# Designing a minibinder for a bacilliredoxin

The target is a bacterial bacilliredoxin of the BrxA/BrxB family. The binding site combines a largely hydrophobic stretch near its N-terminus with neighboring loops and several basic residues.

Target sequence: MSMSFDQYMKDSIQPMRDDLTSIGFKELRTPEEVEAALPTAKGTSLVVVNSVCGCAAGQCRPGVAEALQHDIKPDHLFTVFAGQEKEATAKAREYFAPYPPSSPSIALMKDGELVHFIERHGVENRSAMEIAAELKDVFDRYCQ

The binder is a helical protein of 72 residues.

Starting sequence: RKLSKEQINEMYEVLRKYIPDEDDELFNEFFKLLKEEGTFDPDDPRYVEIFERMISSFFREAIEKLIEFLFN

The predicted pose of the binder on its target:
Amino acid sequence: MSMSFDQYMKDSIQPMRDDLTSIGFKELRTPEEVEAALPTAKGTSLVVVNSVCGCAAGQCRPGVAEALQHDIKPDHLFTVFAGQEKEATAKAREYFAPYPPSSPSIALMKDGELVHFIERHGVENRSAMEIAAELKDVFDRYCQ
Amino acid sequence: RKLSKEQINEMYEVLRKYIPDEDDELFNEFFKLLKEEGTFDPDDPRYVEIFERMISSFFREAIEKLIEFLFN
């Protein structure tokens, strides 16, 4: 075989990362990167917990992309990838209390504090456009 | 394809490192069914149900590719 299974998985996951990085998200791949970014960012930060699941592909990432077409948007865009960067994901989740782990999920933080959170069940039960509408309303509330 | 219990255990160990912790229960349910049946049929309603609960076509494709890597 000319390619390892690990390389196959990396190549297959890369487009899911690109869906977010191409629209301005910074991937946080280590717990140190998370600690440097989330508690210290001034203003508003949108944090997406990315996932390989179908509702991430069909609903979460497209909904976030649509929401970011809004005139009012967060100051910072960050993402961690559940199941791929497990330690970074676990570190980011420390700032999302009291919500239990779920992926995909979407957090809005303001000056290091969680102000809004959409759990996986809030993603998988709705269309991308419904998620985008919620996020745009949240951006109006907190990102002005 | 017919898979031995040893082959199934090897697949488990390789794939588990790509599974978010919150999906551990469904991941284990899939492998329990696979061990009981000894055959992976991606169209079997029981596998389809687990894939829908977990799921992406991504995970089904990863399983099929892993079988190809390990056992072809």

All structures and binding outcomes here are computed predictions, not measurements. Each trial edits the parent sequence, meaning the best design so far, and is compared with it.

## The loop between binder helices 3 and 4

Trial 1. Binder Ile55 sits in this loop, only grazing target Cys53, Gly54 and Arg120. I55G: keep or toss, binding-wise?

Prediction: Keep; modelled binding improves, and I55G enters the parent sequence. Gly55 forms a backbone-to-backbone hydrogen bond with target Gly54, and binder Glu22 gains contact with target Pro101. Removing the branched side chain probably gives the loop the room and flexibility to make that bond.

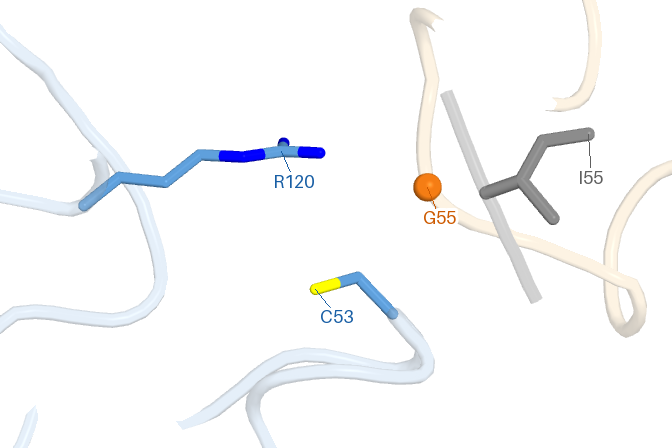
I55G near target Cys53 and Arg120, with the old side chain in gray, the new residue in orange and target residues in blue. Dashes in these pictures mark polar contacts in a single prediction; only those that persist from model to model count as bonds in the text.

Trial 2. Binder Gly55 now bonds to the backbone of target Gly54. Is G55Q expected to increase the affinity of the binder for the target?

Prediction: No; a large decrease is expected, so Gly55 stays. Gln55 lies against target Arg120 and hydrogen-bonds to it, but the backbone bond disappears. Binder Pro20 also loses target Ala82 and Gly83, and binder Glu22 loses target Pro101. A long side chain here seems to unseat the binder well beyond the edited loop.

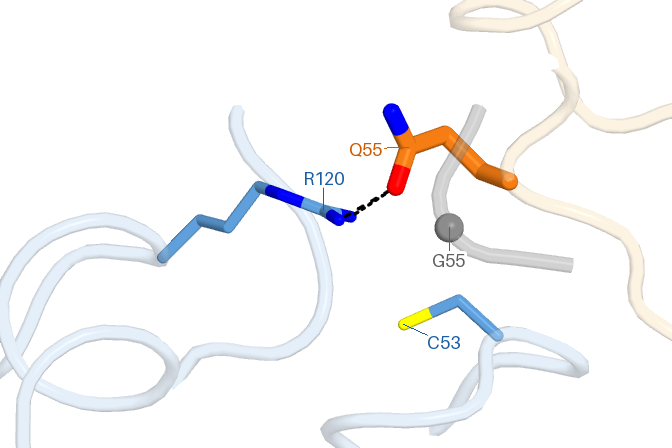
G55Q with target Cys53 and Arg120.

## Binder helices 1 and 4

Trial 3. Binder Phe69, in helix 4, rests against target Met1 and Ser4. Is binding lower or higher after F69M?

Prediction: Neither; computed binding is essentially the same, and Phe69 stays. Met69 touches target Ser4 and Phe5, while binder Tyr18 adds packing against target Asp6. An aromatic ring appears dispensable at position 69.

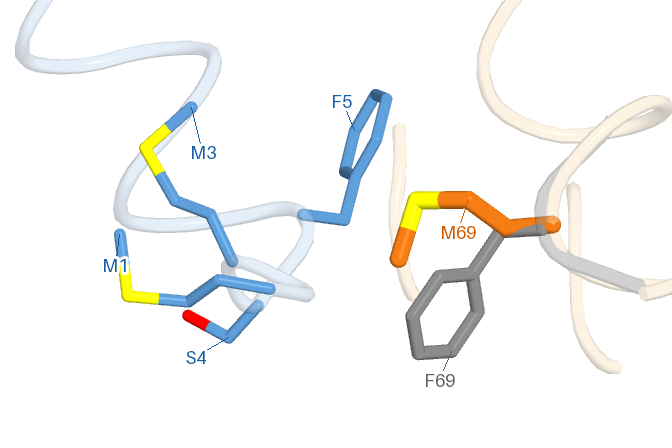
F69M with target Met1, Met3, Ser4 and Phe5.

Trial 4. Binder Arg16, in helix 1, hydrogen-bonds through its backbone to target Lys86. Does R16K cost us anything in binding?

Prediction: No cost; binding is predicted to hold, and the parent sequence is unchanged. Lys16 makes the same bond, although binder Glu22 slips off target Pro101. Exchanging basic side chains probably matters little when the backbone supplies the contact.

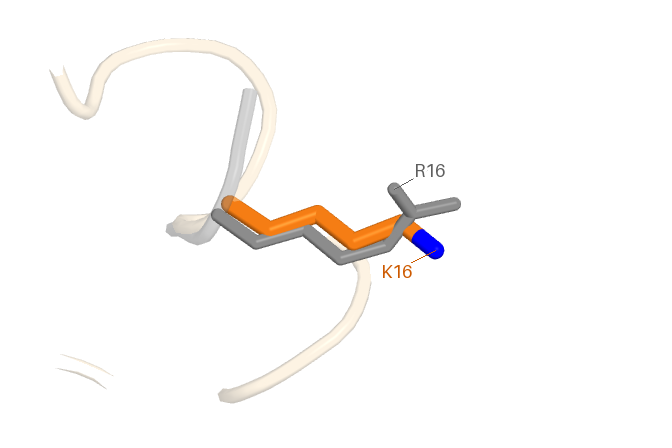
R16K, with no target residue near enough to be drawn.

Trial 5. Binder Glu10, in helix 1, lies against target Met1. E10I: keep or toss, binding-wise?

Prediction: Either. Modelled binding is unaffected, and Glu10 remains. Ile10 finds no lasting partner on the target, which suggests that this contact with the tip of the target chain contributes little.

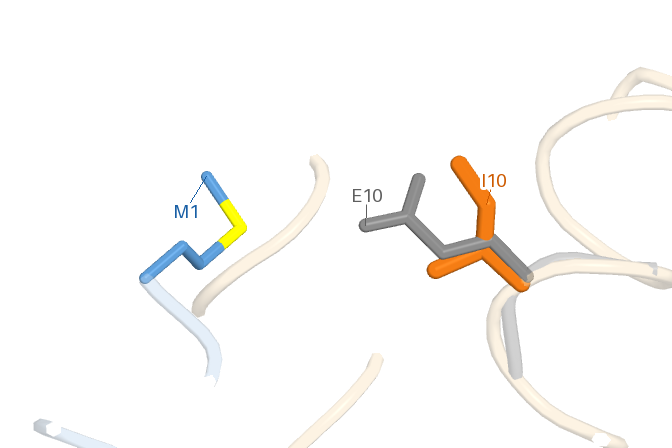
E10I with target Met1.

Trial 6. Binder Phe58, in helix 4, nestles among target Met9, Ser12, Ile13, Met16 and Val52. Is F58E expected to increase affinity?

Prediction: No; a large decrease is expected, and Phe58 is retained. Of those partners, Glu58 keeps only Val52, and it forms a salt bridge with target Arg120. Binder Tyr18 loses its backbone bond to target Gln84, and binder Lys65 leaves target Phe5. The new charge pair apparently cannot replace a ring that fills a hydrophobic pocket.

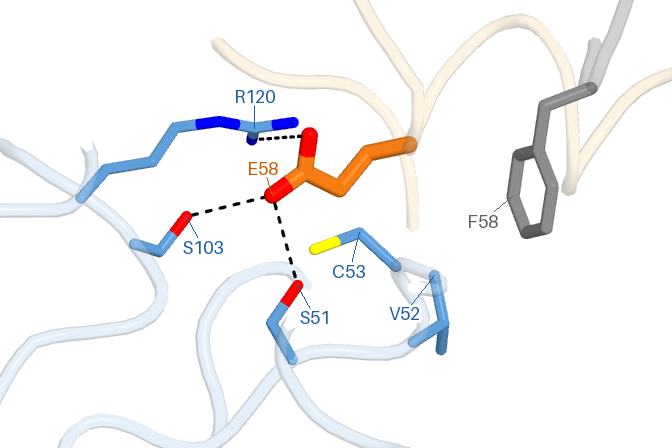
F58E, with the old binder laid onto the new pose, near target Ser51, Val52, Cys53, Ser103 and Arg120.

Trial 7. Binder Leu70, near the end of helix 4, contacts target Met1. Is binding lower or higher after L70D?

Prediction: Lower, as modelled, so the edit is dropped. Asp70 only brushes target Met1 and Ser2. Binder Phe69 gains contact with target Tyr8, while binder Lys65 loses target Phe5. Aspartate is charged and a poor helix former, so it may disturb how this helix end meets a nonpolar surface.

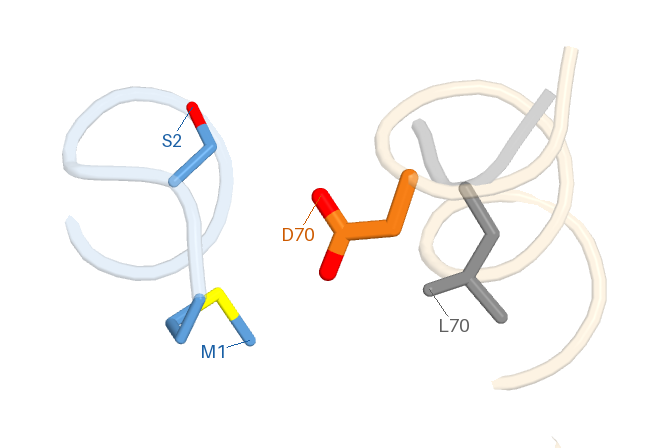
L70D with target Met1 and Ser2.

Trial 8. The parent sequence still has Leu70 against target Met1. Does L70M cost us anything in binding?

Prediction: No cost; computed binding holds, and Leu70 stays. Met70 makes no persistent target contact. The predicted penalty for aspartate therefore probably reflects its charge or its effect on the helix more than the loosened contact with target Met1.

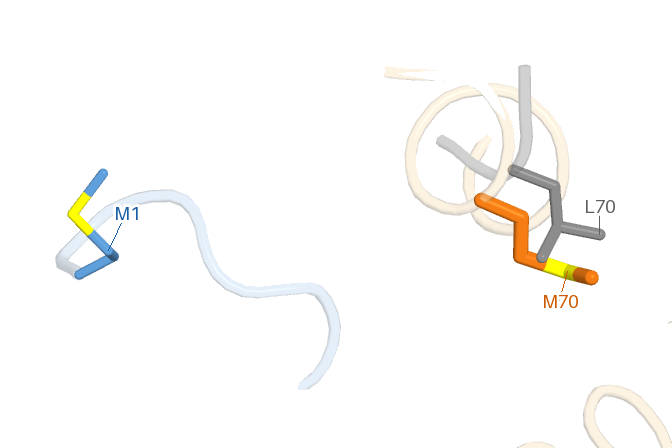
L70M with target Met1.

## Around the loop after binder helix 1, and along helices 3 and 4

Trial 9. Binder Asp21, in the loop after helix 1, makes only glancing contact with target Lys86. D21V: keep or toss, binding-wise?

Prediction: Keep; predicted binding improves, and D21V joins I55G in the parent sequence. Val21 settles against target Pro101, although binder Tyr18 gives up its backbone bond to target Gln84. Despite the basic residues nearby, a nonpolar contact with the proline ring seems more useful than a loosely placed negative charge.

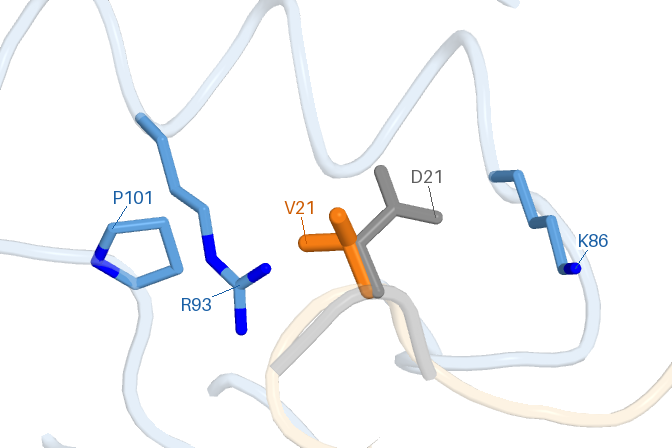
D21V with target Lys86, Arg93 and Pro101.

Trial 10. Binder Ser57, near the start of helix 4, has no stable contact with the target. Is S57P expected to increase affinity?

Prediction: No; no change is expected, and Ser57 remains. Pro57 does not engage the target either. Proline often fits in the first turn of a helix, which may explain why it is tolerated.

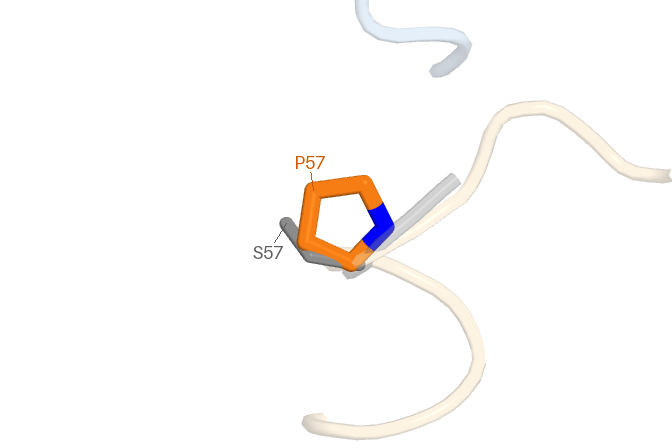
S57P, with no target residue close enough to show.

Trial 11. Binder Glu49, in helix 3, also lacks a regular partner on the target. Is binding lower or higher after E49D?

Prediction: Neither; modelled binding is essentially the same, so Glu49 stays. Asp49 likewise makes no lasting contact. Shortening the side chain while keeping its charge probably leaves the interface undisturbed.

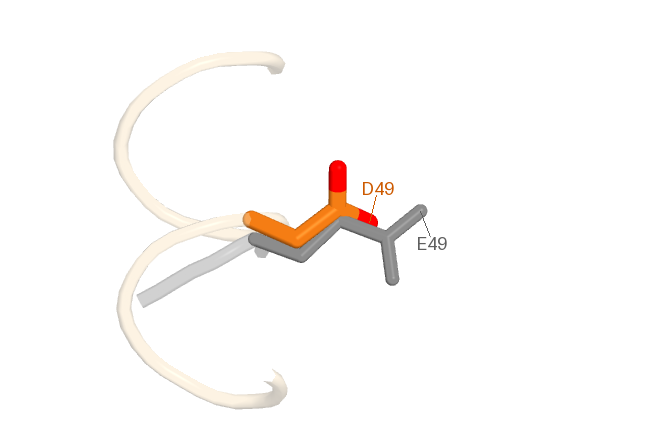
E49D, with no target residue within drawing range.

Trial 12. Binder Tyr18, at the end of helix 1, hydrogen-bonds to target Asp6 and leans on target Met9. Does Y18H cost us anything in binding?

Prediction: No cost; binding is expected to hold, though the edit is not carried forward. His18 keeps the Met9 contact and trades the Asp6 bond for backbone and side-chain bonds to target Gln84. Binder Leu70 also picks up contact with target Met1. The exchanged polar contacts may roughly balance.

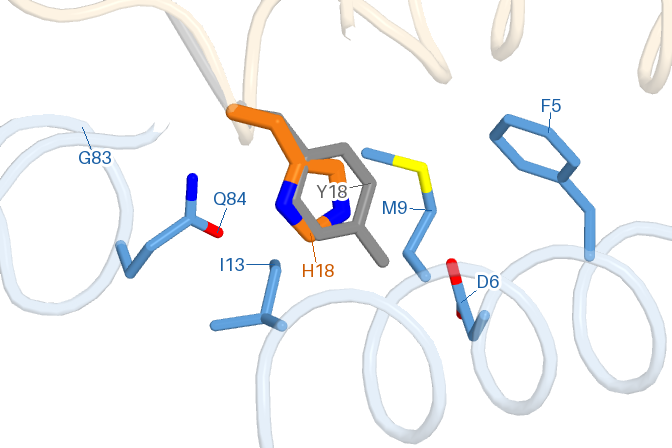
Y18H with target Phe5, Asp6, Met9, Ile13, Gly83 and Gln84.

Trial 13. Binder Val21 reaches from its loop to target Pro101. V21L: keep or toss, binding-wise?

Prediction: Either. Computed binding is unaffected, and Val21 remains. Leu21 also meets Pro101, while binder Glu22 loses its contact with that proline and binder Tyr18 regains its backbone bond to target Gln84. Nonpolar character appears to count for more than exact size here.

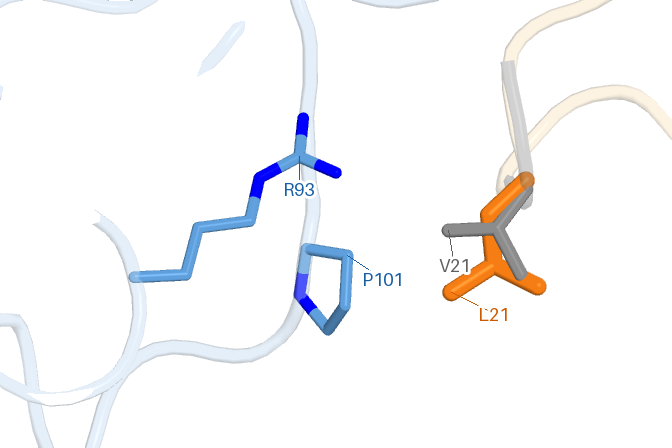
V21L with target Arg93 and Pro101.

## Facing the target's N-terminal region and Arg120

Trial 14. In the current parent sequence, Phe69 of helix 4 touches target Met1, Ser4 and Phe5. Is F69V expected to increase affinity?

Prediction: No; no change is expected, and Phe69 stays. The shorter Val69 only skims the same residues. Together with F69M, this suggests that close packing at this edge of the interface adds little.

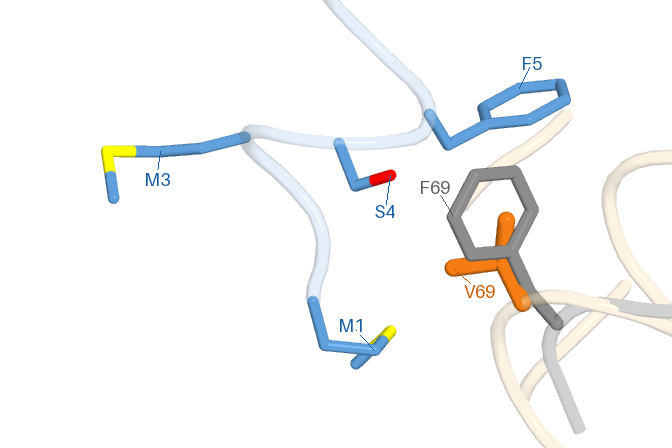
F69V with target Met1, Met3, Ser4 and Phe5.

Trial 15. Binder Ala62, one turn along helix 4 from Phe58, sits against target Met9. Is binding lower or higher after A62R?

Prediction: Lower, as computed, so Ala62 is kept. Arg62 hydrogen-bonds to target Tyr8 and Ser12 and lies along target Tyr8 and Met9, while binder Lys17 gains a backbone bond to target Lys86. However, binder Phe58 loses contact with target Ser12. The bulky arginine may crowd the meeting helices and shift the ring in its pocket, outweighing the added bonds.

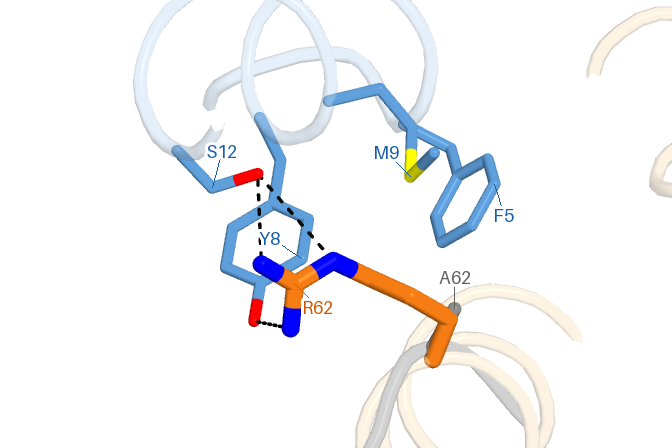
A62R with target Phe5, Tyr8, Met9 and Ser12.

Trial 16. Binder Met54, at the end of helix 3, uses its backbone to hydrogen-bond to target Arg120. Does M54S cost us anything in binding?

Prediction: Yes, predicted binding weakens, and Met54 stays. Ser54 makes the same bond, so the contacts do not explain the result. One possibility is that methionine supports the binder's own fold beside the Gly55 loop.

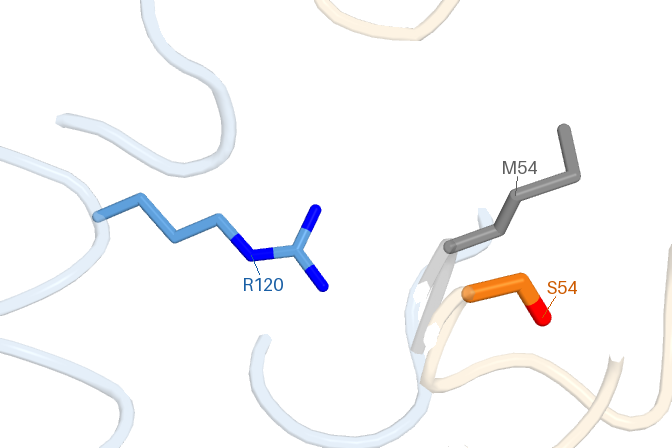
M54S with target Arg120.

## The whole interface

The best design carries I55G/D21V and is predicted to bind far better than the starting sequence, with a confidently modelled interface.

Final sequence: RKLSKEQINEMYEVLRKYIPVEDDELFNEFFKLLKEEGTFDPDDPRYVEIFERMGSSFFREAIEKLIEFLFN

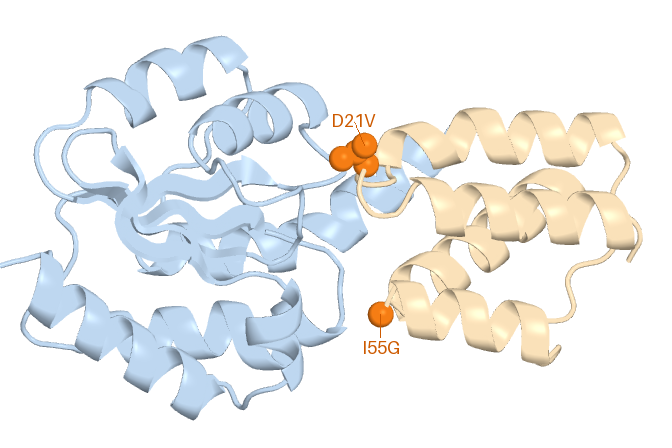
The final complex, with the target in pale blue, the binder in pale orange and the side chains that differ from the start as orange spheres.

The predictions favor a hydrophobic anchor with small neighbors: binder Phe58 in the pocket around target Met9, Ile13, Met16 and Val52, a compact Ala62 beside it, and Gly55 to let the backbones meet. They also favor a nonpolar side chain, valine or leucine, at binder position 21 against target Pro101, and methionine over serine at binder position 54.

In the final model, binder Val14, Leu15, Lys65 and Leu66 surround target Phe5, and binder Pro20 rests on target Ala82 and Gly83. Binder Lys17 and Glu22 form salt bridges with target Asp6 and Arg93, respectively. No trial edits these positions, so their importance is inferred from structure alone. Binder positions 10, 16, 18, 49, 57 and 69 tolerate the edits tried.

The predictions favor avoiding a negative charge at binder positions 58 and 70, and bulk at 55 and 62, even when the new side chain offers a hydrogen bond or salt bridge.